Designing a minibinder against an XRE family transcriptional regulator

A phenylalanine on one of the target's helices lay at the heart of this site, with small alanines and greasy leucines nearby and a short loop just before it. The target was an XRE family transcriptional regulator from Burkholderiales, possibly a single domain of it, and the binder was a 72-residue miniprotein that met it with two helices. Nothing was measured: every structure and outcome here came from a prediction model.

Target sequence: MRHSYEFISTAATDAAKRLGERIRTARKARQLTLTQLEHQCRIHRATLGRLEKGDPNVTFAVILSVLEALGELSELELILSRPEVPKHKRETPAIELDTDF

Starting binder: SEEERERRRRERIEFLQDLAVIAAFLIRRYRRRIAASPPGSPALRRDVRILRILLRIRRRLLDRIEELRAES

Each variant was compared with the parent sequence, meaning the best design up to that point. Mutations were always in the binder.

The first variant carried Arg29Asn, on the binder's first helix, where the arginine hydrogen-bonded to Asn57 in the target's loop. The score was essentially unchanged, and the parent stayed. The shorter asparagine only grazed Asn57, suggesting that this hydrogen bond contributed little in the starting design.

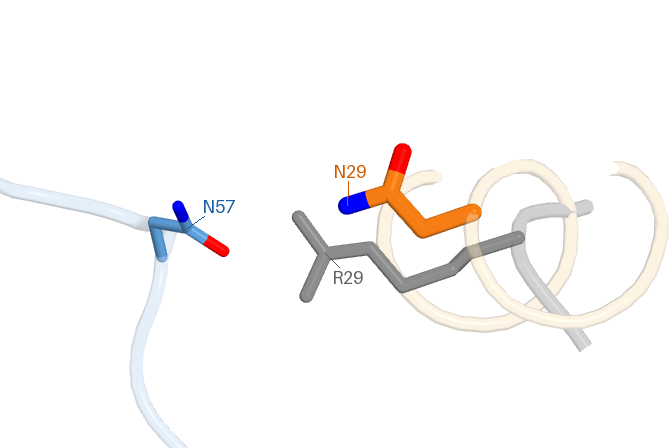
Arg29Asn beside target Asn57, with the old side chain in gray, the new one in orange and target residues in blue. These views use one predicted model apiece and draw its polar contacts as dashes; some don't hold up in repeat predictions, and the text doesn't count them.

Ala23Ile changed a first-helix alanine that rested against the central phenylalanine, target Phe60. It was computed to be strongly unfavorable. The model found no convincing placement for the binder, so there were no new contacts to read. A branched side chain may simply not have fitted where a methyl group had been.

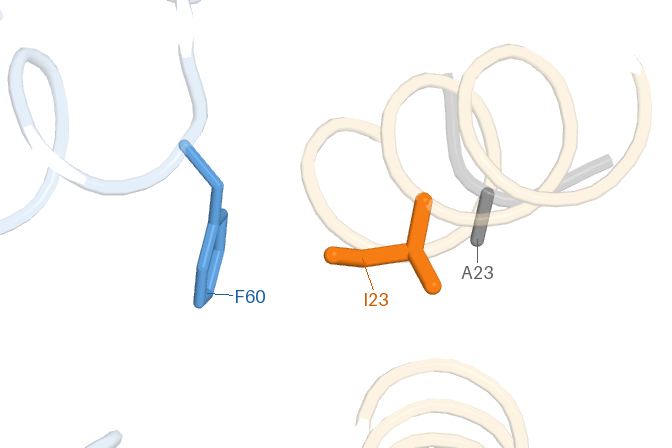
Ala23Ile with target Phe60.

On the second helix, Ile57Phe replaced a residue that touched target Phe60, Ile95 and Phe101. This variant was far less likely to bind, by the model. The new ring met Phe60 and Leu80, but the binder shifted, and its Leu19 and Ile22 both came away from Phe60. The extra bulk probably disturbed the packing of the first helix.

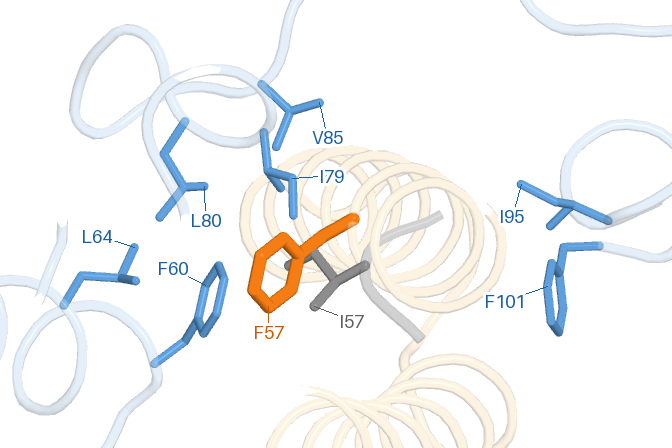
Ile57Phe among target residues including Phe60, Leu80, Ile95 and Phe101.

Ala23Phe put an aromatic ring in place of the alanine facing target Phe60. The result was greatly inferior by the score, and again no reliable complex emerged. Two phenylalanines can stack well, but they need room, which this position seemed to lack.

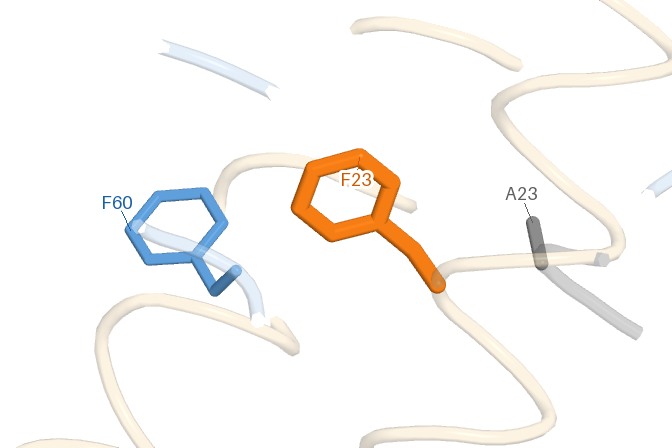
Ala23Phe with target Phe60.

Ile53Gln made a polar residue of a second-helix isoleucine that leaned on Phe101, at the target's C-terminus. It was expected neither to help nor to hurt, and was not kept. The glutamine still touched Phe101, also met Leu97 and Asp98, and hydrogen-bonded to the backbone of Glu96 and Asp98, while binder Arg49 formed a salt bridge with Asp98. Polar bonds to a possibly mobile tail may only repay the cost of ordering it and displacing water.

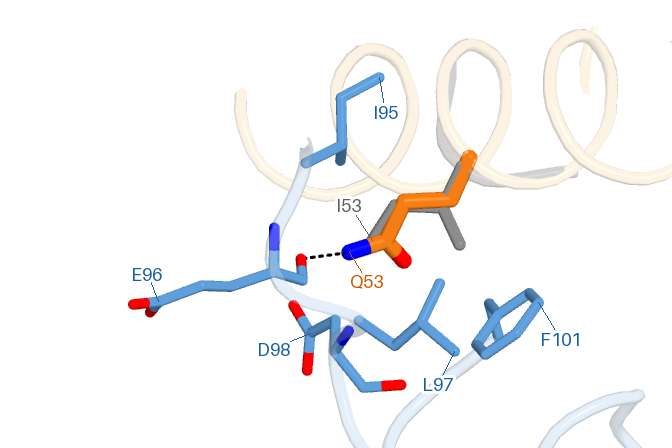
Ile53Gln near target Glu96, Leu97, Asp98 and Phe101, with the old binder laid onto the new pose.

Asp18, on the first helix, lay against target Ala15 and Arg18 and formed a salt bridge with the arginine. Asp18Tyr was expected to hurt badly. The model could not place this variant with confidence. The mutation removed a complementary charge and added a large ring close to a target helix, and either could have been responsible.

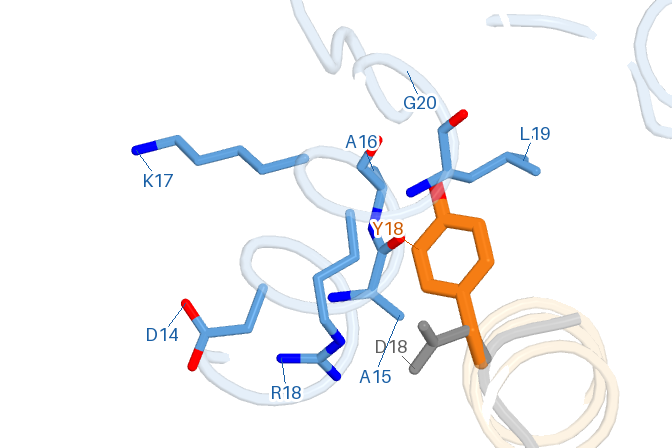
Asp18Tyr by target Ala15, Arg18 and Leu19, with the variant laid onto the earlier design's pose.

Ile22Val trimmed one carbon from a first-helix residue nestled among target Ala15, Ala16, Leu19 and Phe60. The model judged it less likely to bind. Valine kept the other partners but no longer reached Ala16, and new contacts from binder Phe15 and Asp18 to target Leu19 did not compensate. The smaller side chain probably left a hydrophobic pocket underfilled.

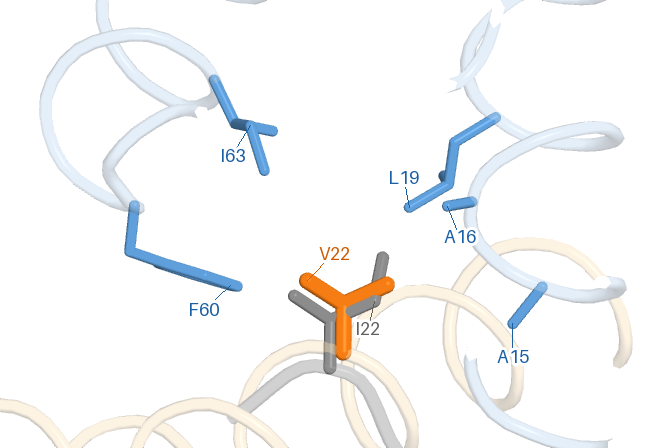
Ile22Val among target Ala15, Ala16, Leu19, Phe60 and Ile63.

Ala23Met offered target Phe60 a long, flexible side chain in place of alanine's methyl group. This was computed to be highly unfavorable. Methionine did touch Phe60, but binder Leu19 and Ile22 lost their hold on that ring, and the leucine also left target Leu67. With all three larger residues faring poorly, the likely explanation was that a small residue here let its neighbors close in.

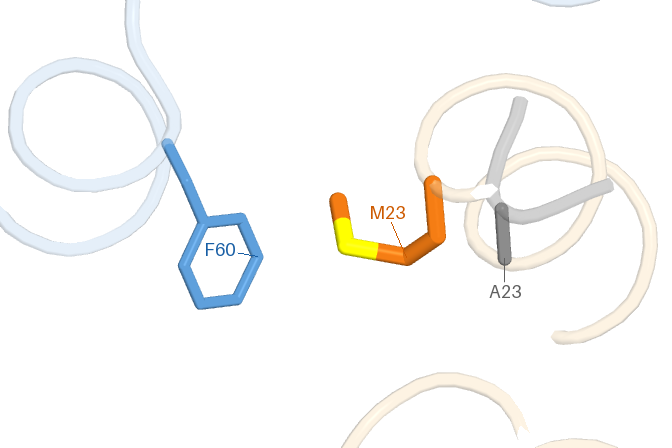
Ala23Met with target Phe60.

Val21Ile lengthened a first-helix residue that lay over target Ala11 and Ala15. The score hardly moved, so the valine stayed. Isoleucine added a contact with Ala12, and elsewhere binder Arg46 paired with target Asp100. A shallow patch of alanines may have offered little more surface to bury.

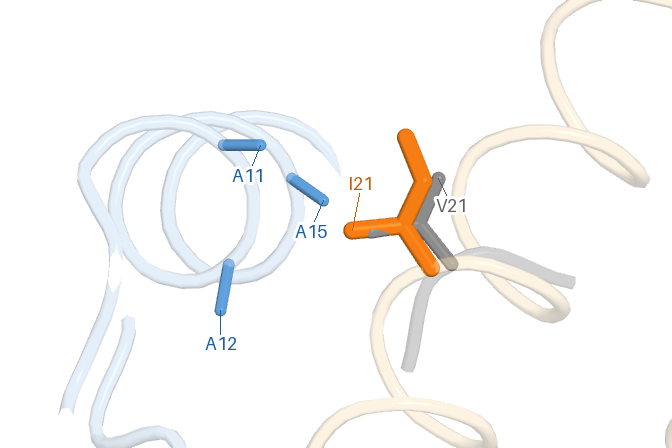
Val21Ile over target Ala11, Ala12 and Ala15.

Leu26Gln exchanged a first-helix leucine, which touched target Phe60, for a polar residue of similar size. The mutation was computed to be favorable, and the variant became the parent sequence. Glutamine hydrogen-bonded to the backbone of target Pro56 and Val58, and binder Arg29 gained a bond to the backbone of Asn57. Loops often leave backbone groups without partners, and an amide can both donate and accept hydrogen bonds. Satisfying those groups was apparently worth more than the leucine's contact.

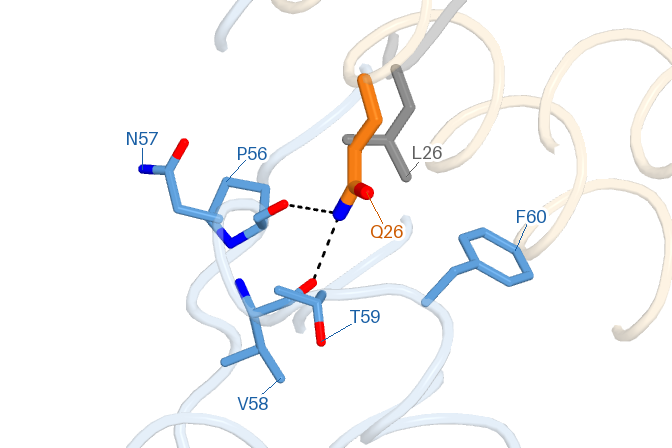
Leu26Gln beside the target stretch from Pro56 to Phe60.

In this new parent, binder Ile57 touched target Phe60, Leu80 and Phe101. Ile57Ala cut it back to a methyl group, with a computed effect close to neutral, and the parent was retained. Alanine made only faint contact with Phe60 and Leu80, and binder Leu19 slipped off Phe60. The contacts did not explain why so much lost packing cost so little.

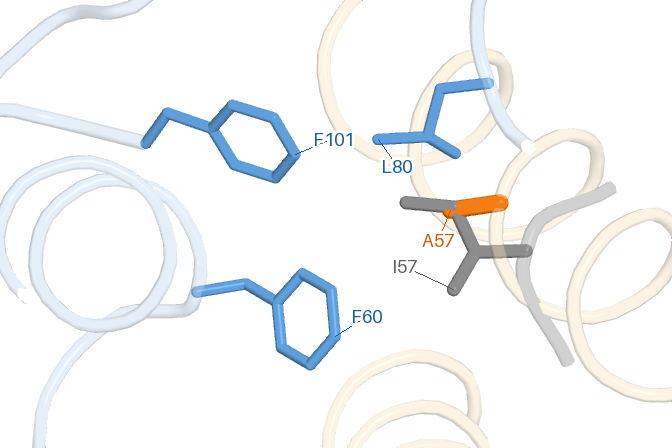
Ile57Ala with target Phe60, Leu80 and Phe101.

Arg12Ala removed a long, charged side chain from early in the first helix, where it lay against target Glu75. By the model, binding was about as likely as before, and the arginine stayed. Alanine still touched Glu75. The arginine made no salt bridge there in this parent, so there was perhaps little to lose.

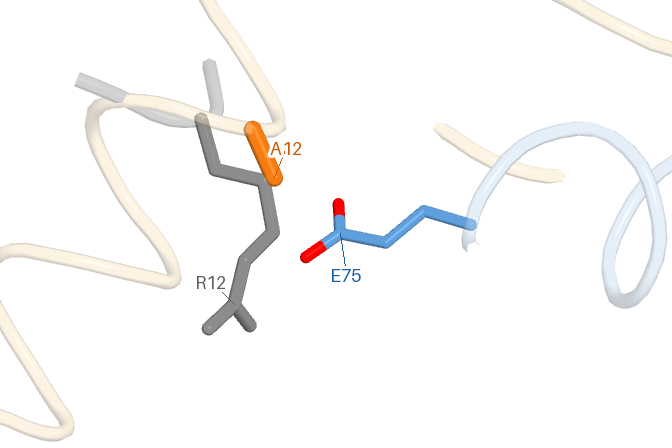
Arg12Ala with target Glu75.

Arg64, on the second helix, formed a salt bridge with target Glu75 and touched Ile79. Arg64Lys came out level with the parent and was set aside. Lysine stayed against both residues without the salt bridge, while binder Leu16 picked up target Leu76. That ion pair seemed dispensable, as solvent-exposed ones often are.

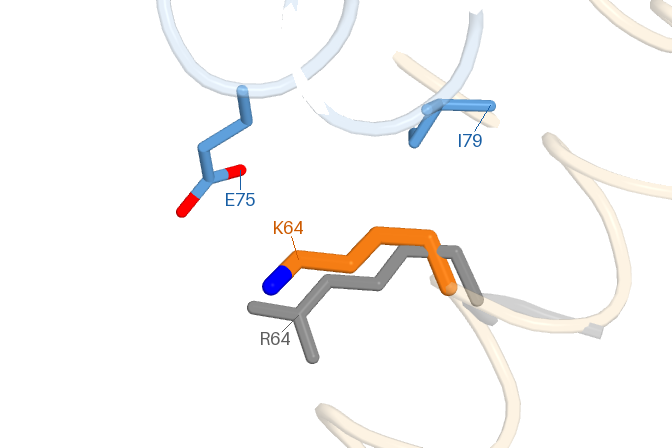
Arg64Lys with target Glu75 and Ile79.

Leu19Phe enlarged a first-helix residue that sat among the target's Leu19, Phe60 and Leu76. It proved far inferior by the score. The ring reached Phe60, Ile63, Leu64, Leu67 and Leu76, but the binder moved: its Ile22 and Ala23 left Phe60, and Gln26 lost its bond to the Pro56 backbone. One residue had apparently gained contacts at the expense of the whole helix's fit.

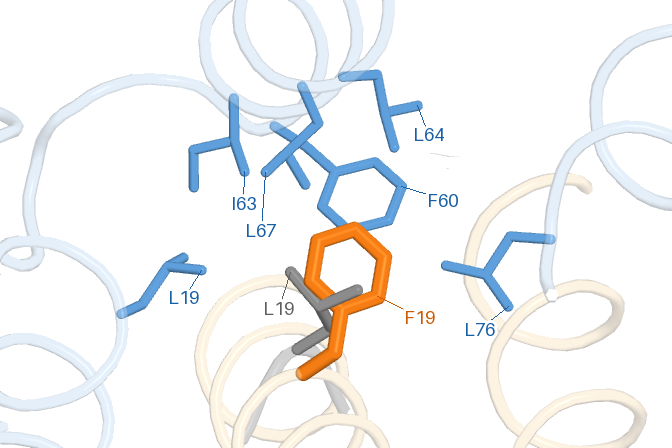
Leu19Phe among target Leu19, Phe60, Ile63, Leu64, Leu67 and Leu76.

Val21Phe placed a ring where the parent's valine covered target Ala11, Ala12 and Ala15. The model saw no real difference, and the mutation was not carried forward. Phenylalanine touched Ala11 and Ala15, and the binder settled into a different position. As with isoleucine, extra size was tolerated without reward, suggesting an open edge of the interface.

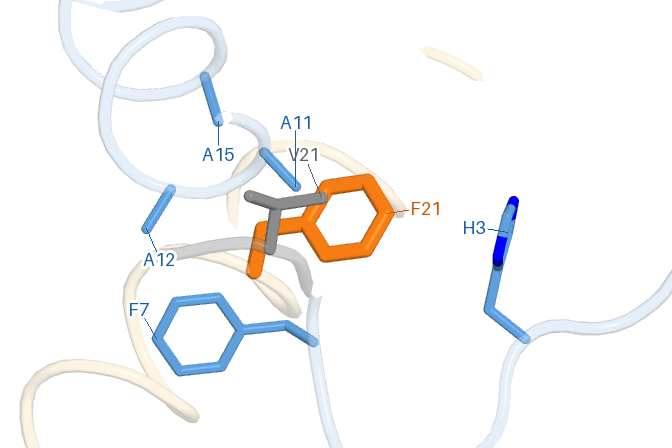
Val21Phe near target Phe7, Ala11, Ala12 and Ala15.

Phe15Trp widened the first-helix ring that lay against target Arg22 and Leu67. This was expected to hurt a great deal. Tryptophan kept both partners and added target Leu19, while binder Glu14 and Asp18 formed salt bridges with Arg22. Those contacts did not account for the outcome, though the larger ring may have fitted awkwardly.

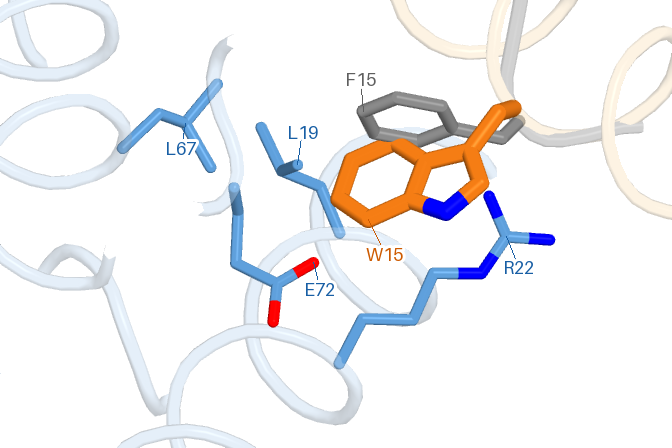
Phe15Trp with target Leu19, Arg22, Leu67 and Glu72.

Ile57Phe was then made in the Gln26 parent, whose isoleucine touched target Phe60, Leu80 and Phe101. It was computed to be unfavorable, though less severely than before. The ring met Phe60, Ile79 and Leu80 but lost Phe101. Since alanine had been tolerated, too much bulk was a likelier cause than the lost contact.

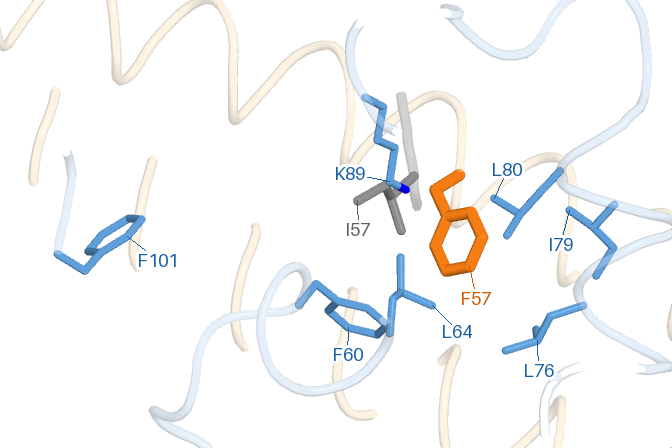
Ile57Phe among target residues including Phe60, Ile79, Leu80 and Phe101.

Arg12Lys swapped one positive side chain for another at the position resting on target Glu75. It was neither superior nor inferior by the score, leaving the parent in place. Lysine kept the contact and added a salt bridge to Glu75. Together with the alanine result, this suggested that charge here mattered little.

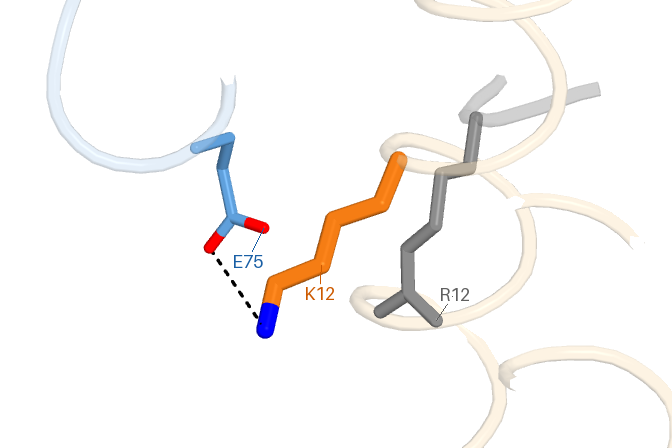
Arg12Lys with target Glu75.

Arg29Lys altered the residue that, in this parent, hydrogen-bonded to both the side chain and the backbone of target Asn57. The variant was more likely to bind, by the model, and became the parent sequence. Lysine kept the side-chain bond and gave up the backbone one as the binder shifted. The contacts alone did not explain the gain, which may have come from the new seating.

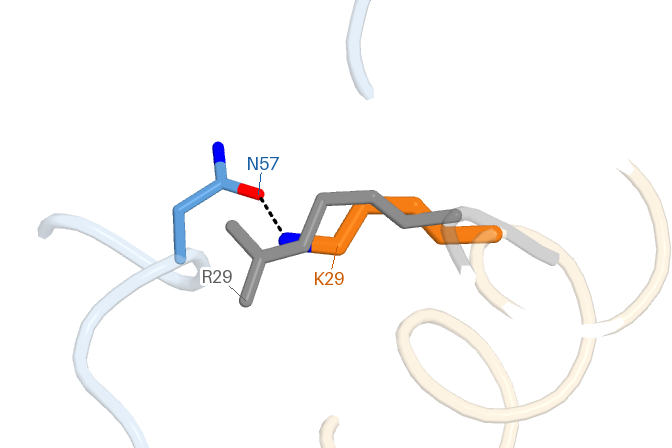
Arg29Lys with target Asn57.

The best design overall therefore carried Leu26Gln and Arg29Lys. It was superior to the starting binder by the score, and its interface was predicted with confidence.

Final binder: SEEERERRRRERIEFLQDLAVIAAFQIRKYRRRIAASPPGSPALRRDVRILRILLRIRRRLLDRIEELRAES

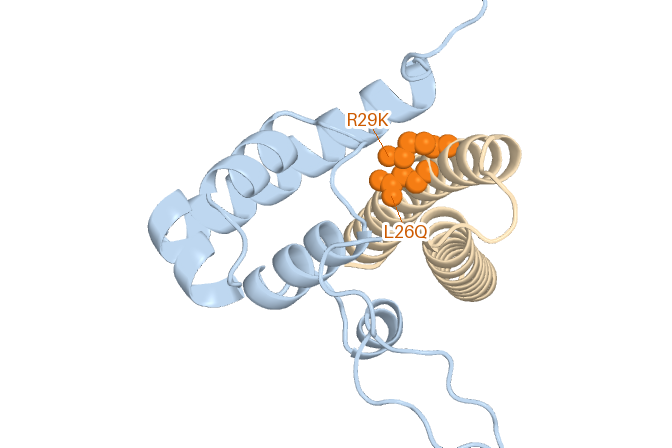
The whole final complex, with the target in pale blue, the binder in pale orange and the side chains that differ from the start as orange spheres.

For this target, the predictions favored a closely fitted hydrophobic core, supplied mainly by the binder's first helix, around target Phe60, Leu19 and Leu67. They preferred phenylalanine to tryptophan at binder position 15, leucine to phenylalanine at 19, isoleucine to valine at 22, and alanine to every larger residue tried at 23. Beside that core they favored polar partners: Asp18 facing target Arg18, Gln26 bonding to the backbone of Pro56 and Val58, and Lys29 reaching Asn57.

Binder positions 12, 21, 53 and 64 tolerated the mutations tried without benefit, and position 57 accepted isoleucine or alanine but not phenylalanine. Above all, the predictions argued against adding bulk around target Phe60, or trusting a mutation merely because it made more contacts.